# Designing an antibody against a head completion adaptor

The target is a head completion adaptor from unclassified Caudoviricetes, possibly one domain of it: MKEYQIDRDTAESEFEQICETMGVEVDEDIMAKDDREDFAKHRERIIKSIMTGVVTVESGVPSVVCSDGETVVFREPTGGALLQPMKKGEDELNRIYKIAGSLTGGTAKLNKRPMKDYRPMMSLTSLFISM

The starting antibody Fv, numbered sequentially along each chain: VH: EVQLQESGPSLVKPSQTLSLTCSVTGDSVTSNAWSWIRKFPGNKLEYMGYITLNGRTYYHPSLKSRISITRDTSKNQYYLQLNSVTTEDTATYYCASGSPYVWGAGTTVTVSS VL: DIVLTQSPATLSVTPGDSVSLSCRASQSVDDELHWYQQKSHESPRLLIKYASTLESGIPSRFSGSGSGTDFTLSINSVETEDFGMYFCQQEYSLHRTFGGGTKLEIK

Folding the sequences together gives this model.
């Protein structure tokens, strides 16, 4: 049985604060259909992570609370960090992983963590690059 | 603790705008999300929409073209406007805090010529 | 919209009976489903949140179960104050919806 620490309406408001601070568009009416579906998927995963306390938000800045108790803070994205070009032969997950490294202070922080710590970080990164 | 009280007209003519006020006590209107819900004759409930802590609004798609939810922080109130009403908008209207909801007392609005 | 279908529409019972009320969702709502009770001339009150968590102050004869699309509210040994309407509500999507309700009435 899940134990929620924050009710959904509060988590939705914190998600809005992330989007406002990080420059993510939330108006579904102006999104292309595929972008709307991706946004909805990432929104639901991130809101659930806030409800459980896996993601915490401070003044619109999200952090992931890892299984070892360490907190990984996400930096405000820049165009350079988000618009890194696909290298020849690179798959999308590897590109997303590199962007997550630049948003969190380097891939060295990410590459030794269990998958359960990694997934919320990937959800946040994917949200930021979908806009 | 948090208490919600609806106020407004009990009778509205078709094609007019229904305007309701929710007075909030025990909490600040900027500290929570606030909803409007209505109950039709026959006991059917419809979620109409809400306003978030940041003032962003979300509306049920069927009402999107004619509903507006706003708030006034100085009066600690939030409001429903529903344009172009018909007799099918006759219902008991509730304000509610958060989700899971804490409900106001409700106010019955009849739309009739 | 996610449609919530409650059954039965009316349930006639004698005090002391145990009953189960059903709520079925047209698509998965995970565990983000709540149960409310509304007695005559009263506002709805929360009984069960997040499918199975009993709200503080609600008698332990009430319980909730289910996830995904199929949810149940159970009342062990119905008391006379339990008669009234019961609604389920989902909050998994931005456009929250309610079930059509089950009326619990005395036989």
């Amino acid at each position: 049985m899940k134990e929620y620490q924050i009710d959904r309406d509060t988590a939705e408001s914190e998600f809005e604060q992330i989007c406002e601070t990080m420059g993510v568009e939330v108006d579904e009416d102006i999104m292309a259909k595929d972008d709307r579906e991706d946004f909805a998927k990432h929104r639901e995963r991130i809101i659930k992570s806030i409800m459980t306390g896996v993601v915490t938000v401070e003044s619109g800045v999200p952090s992931v609370v890892c299984s070892d108790g360490e907190t990984v803070v996400f930096r405000e994205p820049t165009g350079g960090a988000l618009l890194q070009p696909m290298k020849k032969g690179e798959d999308e997950l590897n590109r997303i992983y590199k962007i997550a490294g630049s948003l969190t202070g380097g891939t060295a922080k990410l590459n030794k963590r269990p998958m359960k710590d990694y997934r919320p970080m990937m959800s946040l990164t994917s949200l930021f690059i979908s806009m | 603790e948090v208490q919600l009280q609806e106020s407004g007209p009990s009778l509205v003519k078709p094609s007019q705008t229904l305007s309701l006020t929710c007075s909030v006590t025990g909490d600040s209107v900027t500290s929570n999300a606030w909803s409007w819900i209505r109950k039709f004759p026959g006991n059917k409930l419809e979620y109409m929409g809400y306003i978030t802590l940041n003032g962003r609004t979300y509306y049920h798609p069927s009402l999107k073209s004619r509903i507006s939810i706003t708030r006034d922080t100085s009066k600690n109130q939030y409001y429903l406007q529903l344009n172009s009403v018909t007799t099918e908008d006759t219902a008991t209207y509730y304000c509610a805090s958060g989700s899971p909801y804490v409900w106001g007392a409700g106010t019955t609005v009849t739309v009739s010529s | 919209d996610i449609v919530l279908t409650q059954s039965p529409a009316t349930l006639s019972v004698t005090p002391g009976d145990s009953v189960s009320l059903s709520c079925r969702a047209s698509q998965s709502v995970d565990d983000e489903l709540h149960w409310y009770q509304q007695k005559s001339h009263e506002s709805p009150r929360l009984l069960i949140k997040y499918a199975s968590t009993l709200e503080s102050g609600i008698p332990s004869r009430f319980s909730g179960s289910g996830s995904g699309t199929d949810f149940t509210l159970s009342i062990n040994s119905v008391e006379t104050e339990d008669f009234g309407m019961y609604f389920c509500q989902q909050e998994y999507s931005l456009h929250r919806t309610f079930g059509g309700g089950t009326k619990l009435e005395i036989k």

All structures here are modelled, and their effects on binding are predictions rather than measurements.

## Heavy Asn54 to Glu, light Ser93 to Gly

Problem: What happens when CDR-H2 gains an acid and CDR-L3 loses a side chain?

Solution: Binding is predicted to weaken sharply, with no reliable placement of the antibody. Heavy Asn54 grazes target Ser13, Glu16 and Gln17, while light Ser93 has no stable contact. Repulsion from target Glu16 is plausible, though the substitutions are not separated here. The starting design remains the template.

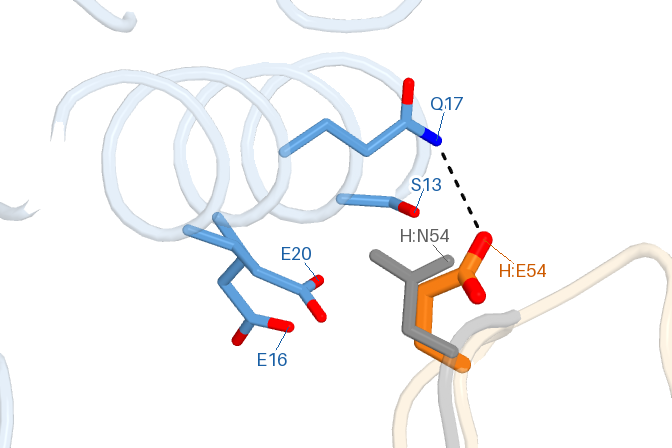
Heavy Asn54 to Glu near target Ser13, Glu16 and Gln17, with the old side chain gray, the new one orange and the target blue. Dashes in these pictures mark polar contacts in a single prediction; the description keeps to bonds found in a majority of the models.

## Heavy Leu53 to Ile and Ser99 to Asn, light Ser93 to Gly

Problem: How does the same glycine fare alongside modest changes in CDR-H2 and CDR-H3?

Solution: The combination is predicted to strengthen binding and becomes the template. Light Gly93 forms backbone hydrogen bonds with target Arg8 and Glu44, perhaps because glycine lets the loop bend closer. Heavy Ile53 rests against target Ser13 as leucine did, while heavy Asn99 gives up serine's backbone hydrogen bond to target Asp9. No single substitution can take the credit.

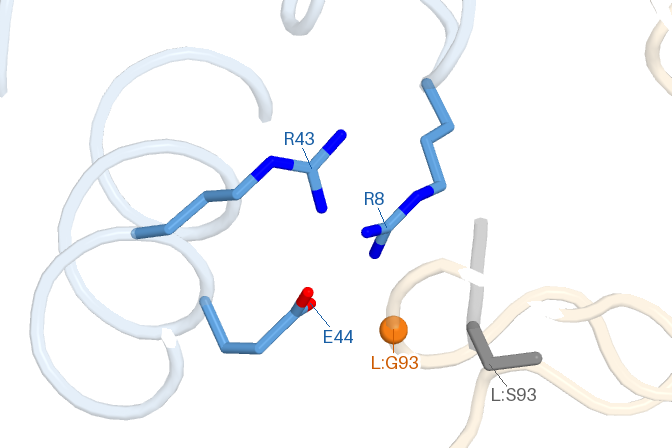
Light Ser93 to Gly with target Arg8, Arg43 and Glu44.

## Heavy Ala33 to Leu, Ile53 to Thr and Arg56 to Tyr

Problem: How do three changes along the heavy chain's face affect binding?

Solution: They are predicted to weaken it greatly, leaving the docking uncertain. In the template, heavy Ala33, Ile53 and Arg56 lie against target Asp9, Ser13 and Glu16, respectively, along one helix. Leucine may crowd that helix, and tyrosine removes a positive charge beside an acid.

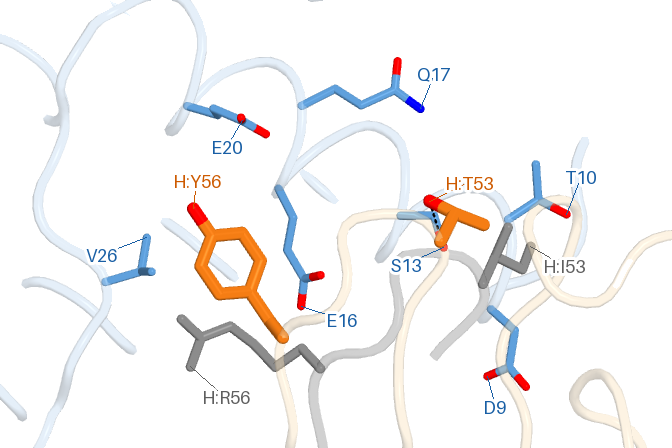
Heavy Arg56 to Tyr and Ile53 to Thr with target Ser13, Glu16 and Val26.

## Heavy Tyr50 to Asn, light Tyr50 to Arg

Problem: What follows from replacing a CDR2 tyrosine in each chain?

Solution: A steep fall in binding is predicted, and no dependable complex emerges. Heavy Tyr50 hydrogen-bonds to target Glu12. Light Tyr50 lies against target Tyr4 and Met51 and bonds to the Arg8 backbone. Asparagine probably lacks the reach, and arginine would bring a like charge near target Arg8.

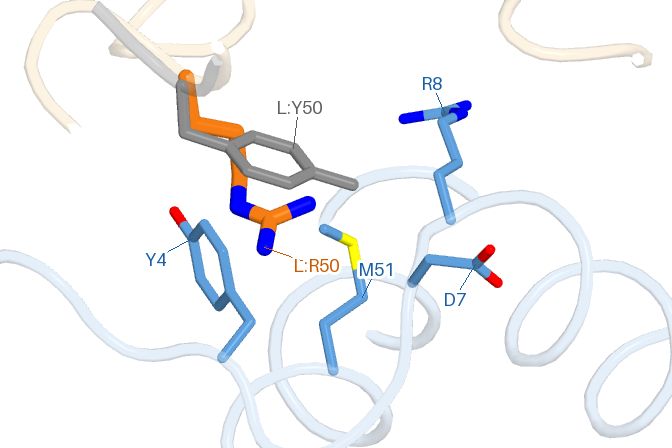
Light Tyr50 to Arg, overlaid on the template's pose, with target Tyr4, Arg8 and Met51.

## Heavy Ala33 to Ile and Gly98 to Asn

Problem: What do larger side chains do beside target Asp9?

Solution: This candidate is predicted to bind far more weakly and cannot be positioned with confidence. Heavy Ala33 sits against target Asp9, and heavy Gly98 just brushes it. Space may be tight, although either substitution could be responsible.

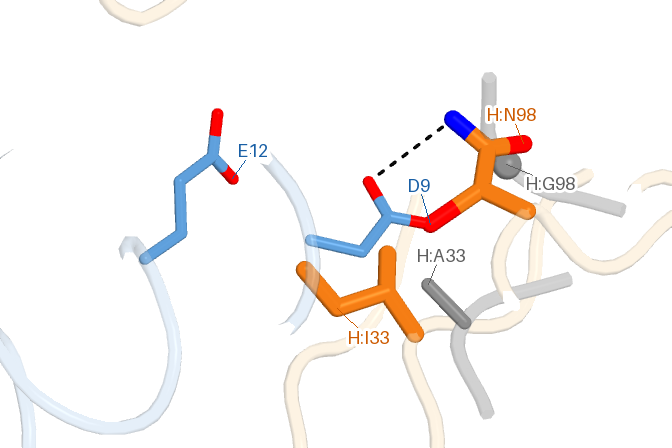
Heavy Ala33 to Ile and Gly98 to Asn with target Asp9 and Glu12.

## Light Asp31 to Ser and Leu94 to Ala

Problem: What is the effect of trimming CDR-L1 and CDR-L3?

Solution: Trimming is predicted to weaken binding. Light Asp31 forms salt bridges with target Lys2 and Lys48 and a hydrogen bond with Tyr4, all of which serine loses. Light Ala94 also gives up leucine's contact with target Glu28 and Arg43. The lost charge pairing is a likely contributor.

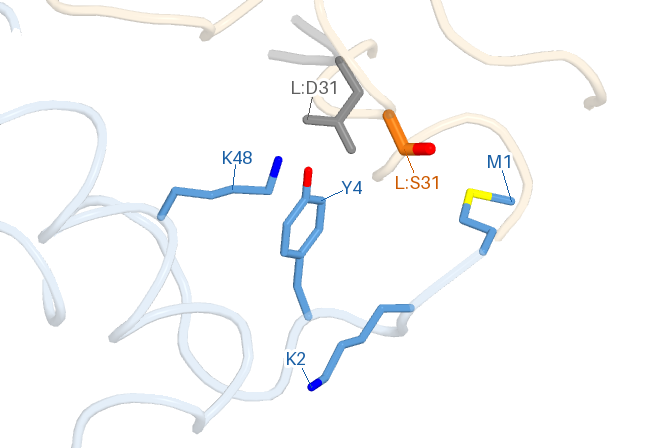
Light Asp31 to Ser with target Lys2, Tyr4 and Lys48.

## Heavy Asn54 to Glu

Problem: What does this CDR-H2 glutamate do on its own?

Solution: Alone, it is predicted to weaken binding severely, with no trustworthy docking. In the current template, heavy Asn54 hydrogen-bonds to target Ser13 and Glu16. Glutamate is longer, cannot donate those bonds and probably repels Glu16. It could account for the first candidate's result too.

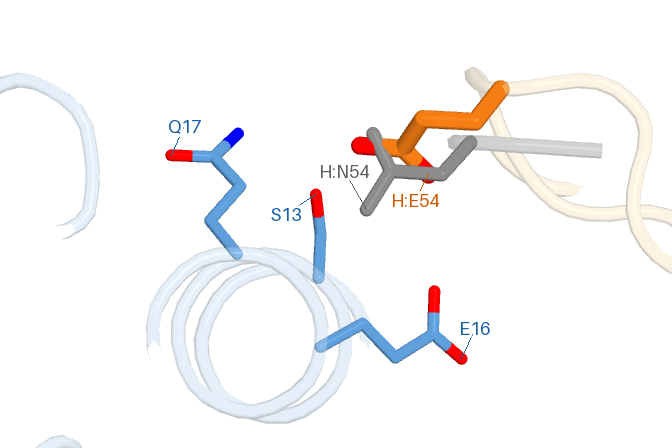
Heavy Asn54 to Glu, overlaid on the template's pose, with target Ser13, Glu16 and Gln17.

## Heavy Ile53 to Val and Gly98 to Ile, light Tyr50 to Glu

Problem: How does the interface respond to branched residues in the heavy loops and an acid in CDR-L2?

Solution: Predicted binding weakens drastically, and the antibody's position is unresolved. Light Glu50 removes the ring that meets target Tyr4 and Met51, and heavy Ile98 may crowd target Asp9. Heavy Val53 offers target Ser13 a little less surface. Their separate effects are unknown.

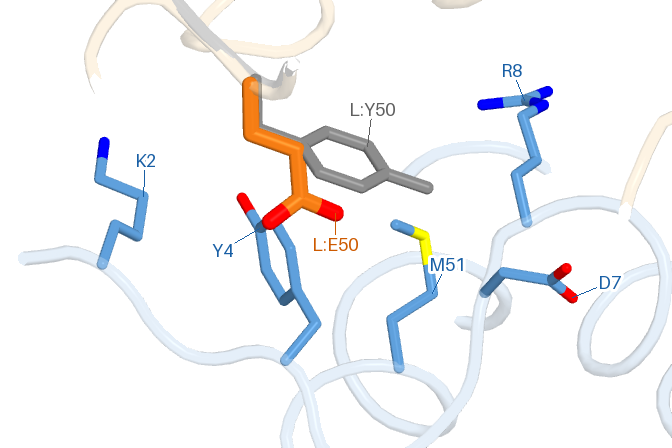
Light Tyr50 to Glu, overlaid on the template's pose, with target Tyr4, Arg8 and Met51.

## Light Glu32 to Trp

Problem: What comes of trading a CDR-L1 charge for a large ring?

Solution: Tryptophan is predicted to strengthen binding and joins the template. Light Glu32 forms salt bridges with target Arg8 and Lys48 but sits close to the like-charged Glu44. Trp32 removes that repulsion and lies against target Arg8, Lys48 and Met51, while light Glu91 picks up a salt bridge to Arg8. A broad ring seems to suit these long side chains, which offer nonpolar surface and, in Arg8 and Lys48, possible cation–π interactions.

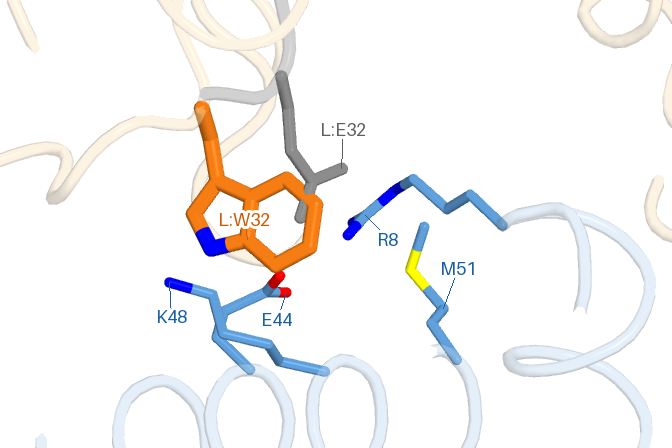
Light Glu32 to Trp with target Arg8, Glu44, Lys48 and Met51.

## Heavy Gly98 to Ser, light Trp32 to Phe

Problem: How do a CDR-H3 hydroxyl and a smaller CDR-L1 ring compare with the template?

Solution: Binding is predicted to stay about the same, so neither is kept. Heavy Ser98 adds a hydrogen bond to target Asp9, and light Phe32 retains the contacts with target Arg8, Lys48 and Met51. Either ring appears workable, though opposing effects could be cancelling.

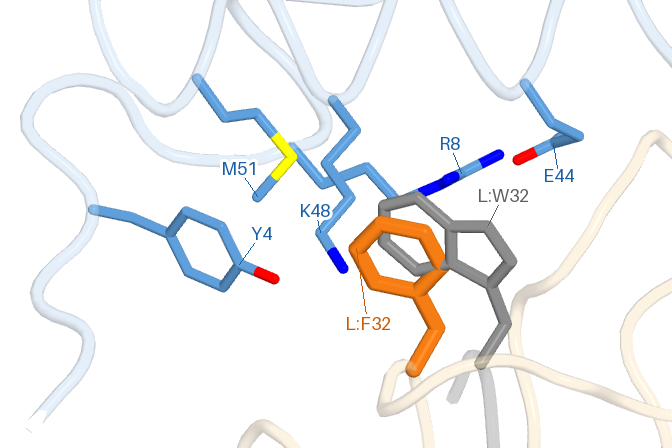
Light Trp32 to Phe with target Arg8, Lys48 and Met51.

## Heavy Gly98 to Arg, light Arg96 to Tyr

Problem: What if a positive charge moves from CDR-L3 to CDR-H3?

Solution: The move is predicted to weaken binding. Heavy Arg98 forms salt bridges with target Asp9 and Glu12 but sits near target Arg8, as light Arg96 did. Light Tyr96 makes only glancing contact, and heavy Tyr50 no longer nestles against target Glu12. Crowding may outweigh the new salt bridges.

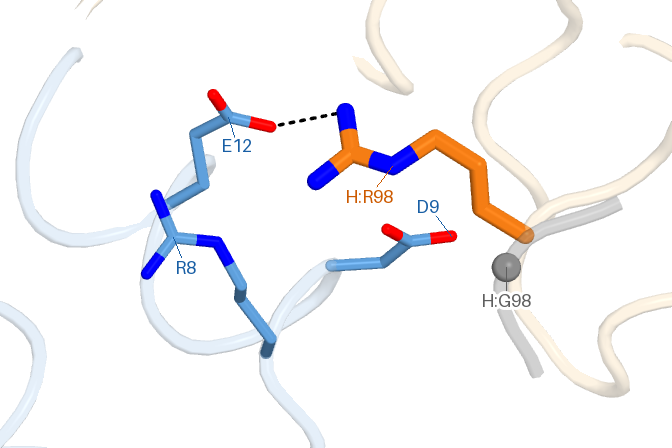
Heavy Gly98 to Arg with target Arg8, Asp9 and Glu12.

## Heavy Asn54 to Ser

Problem: What does a shorter polar residue do here in CDR-H2?

Solution: Predicted binding is essentially unchanged, and the template keeps asparagine. Heavy Ser54 loses the bonds to target Ser13 but still hydrogen-bonds to target Glu16. Set against the glutamate result, this suggests the position needs a compact, neutral donor.

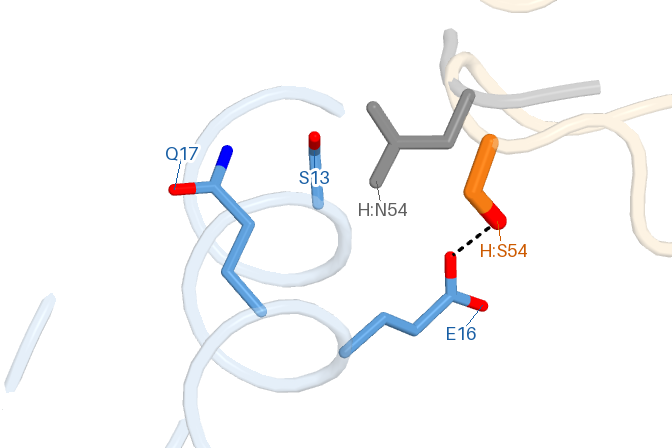
Heavy Asn54 to Ser with target Ser13, Glu16 and Gln17.

## Heavy Tyr58 to Phe, light Leu94 to Val and Arg96 to Gln

Problem: What results from removing a hydroxyl in CDR-H2 and a methylene and a charge in CDR-L3?

Solution: Together they are predicted to weaken binding markedly, with no convincing bound arrangement. Heavy Phe58 cannot make tyrosine's hydrogen bond to target Glu16. Light Val94 has less reach toward target Glu28 and Arg43, and light Gln96 removes a positive charge near both target Arg8 and an acidic patch. The cause cannot be singled out.

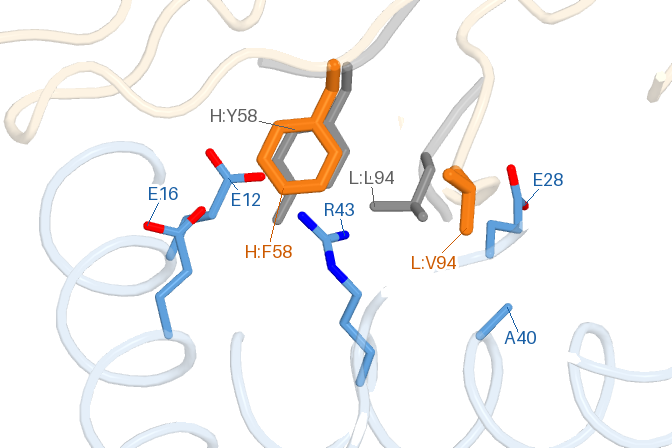
Light Leu94 to Val and heavy Tyr58 to Phe, overlaid on the template's pose, with target Glu16, Glu28 and Arg43.

## Heavy Gly98 to Ser, light Leu94 to Thr

Problem: How does the CDR-H3 serine fare when paired with a CDR-L3 threonine?

Solution: This pair is predicted to strengthen binding, and both enter the template. Heavy Ser98 fits against target Asp9 and hydrogen-bonds to it. Light Thr94 trades leucine's contacts for faint ones, which do not explain the gain, while light Trp32 adds a hydrogen bond to target Tyr4. Serine brought no net gain alongside light Phe32, so the credit stays with the pair.

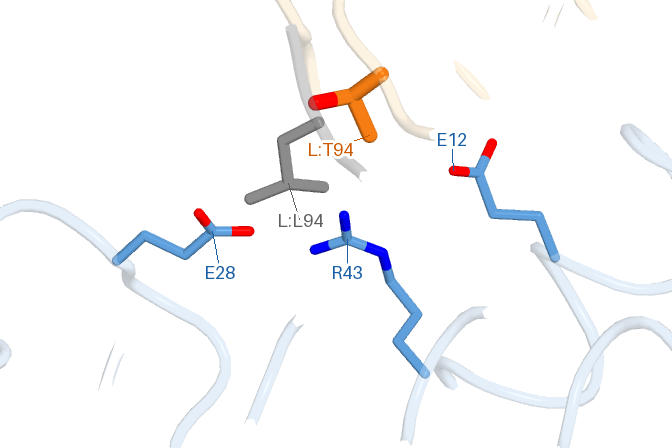
Light Leu94 to Thr with target Glu12, Glu28 and Arg43.

## Light Asp30 to Ser, Asp31 to Thr and Tyr92 to Leu

Problem: What happens with neutral residues in CDR-L1 and an aliphatic one in CDR-L3?

Solution: Much weaker binding is predicted, and the modelled docking becomes unreliable. In the template, light Asp30 pairs with target Lys48, light Asp31 with target Lys2, and light Tyr92 leans on target Glu44. Losing the salt bridges probably matters, consistent with the earlier light Ser31 candidate.

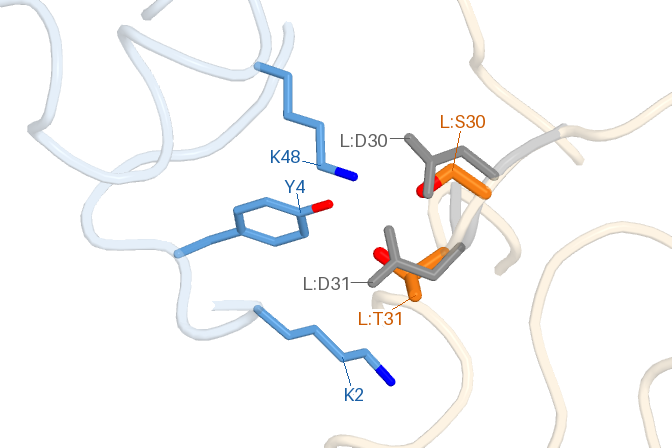
Light Asp31 to Thr and Asp30 to Ser, overlaid on the template's pose, with target Lys2, Tyr4 and Lys48.

## The resulting design

The best design carries heavy Ile53, Ser98 and Asn99 with light Trp32, Gly93 and Thr94. It is predicted to bind far more strongly than the start, with moderate confidence in the modelled interface.

Its sequence: VH: EVQLQESGPSLVKPSQTLSLTCSVTGDSVTSNAWSWIRKFPGNKLEYMGYITINGRTYYHPSLKSRISITRDTSKNQYYLQLNSVTTEDTATYYCASSNPYVWGAGTTVTVSS VL: DIVLTQSPATLSVTPGDSVSLSCRASQSVDDWLHWYQQKSHESPRLLIKYASTLESGIPSRFSGSGSGTDFTLSINSVETEDFGMYFCQQEYGTHRTFGGGTKLEIK

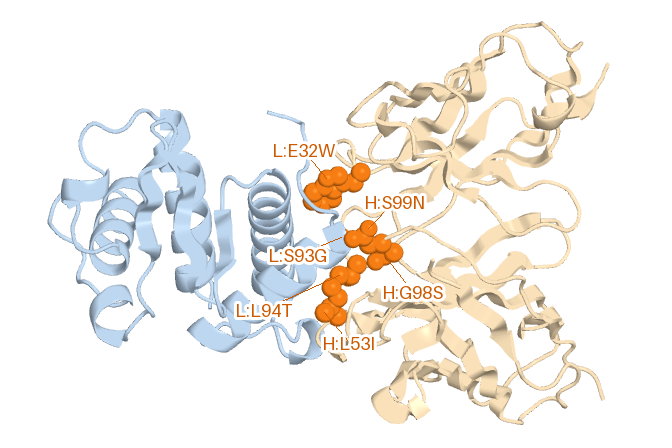
The final complex, with the target pale blue, the antibody pale orange and side chains that differ from the start as orange spheres.

## What this target wants

Along the target helix bearing Asp9, Glu12, Ser13 and Glu16, the predictions favor neutral hydrogen-bond donors: heavy Tyr50, Thr52 and Tyr58, asparagine or serine at heavy 54, and serine at heavy 98.

Around target Tyr4, Arg8, Lys48 and Met51, they favor aromatic surface at light 32, the clearest single gain, supported by light Tyr50. Light Asp30 and Asp31 complement target Lys48 and Lys2, and light Gly93 offers its backbone to target Arg8 and Glu44.

The predictions argue most directly against glutamate at heavy 54. On evidence from combined substitutions only, they also discourage bulk at heavy 33 or 98, replacing the interface tyrosines or light Arg96, and neutralizing the CDR-L1 aspartates.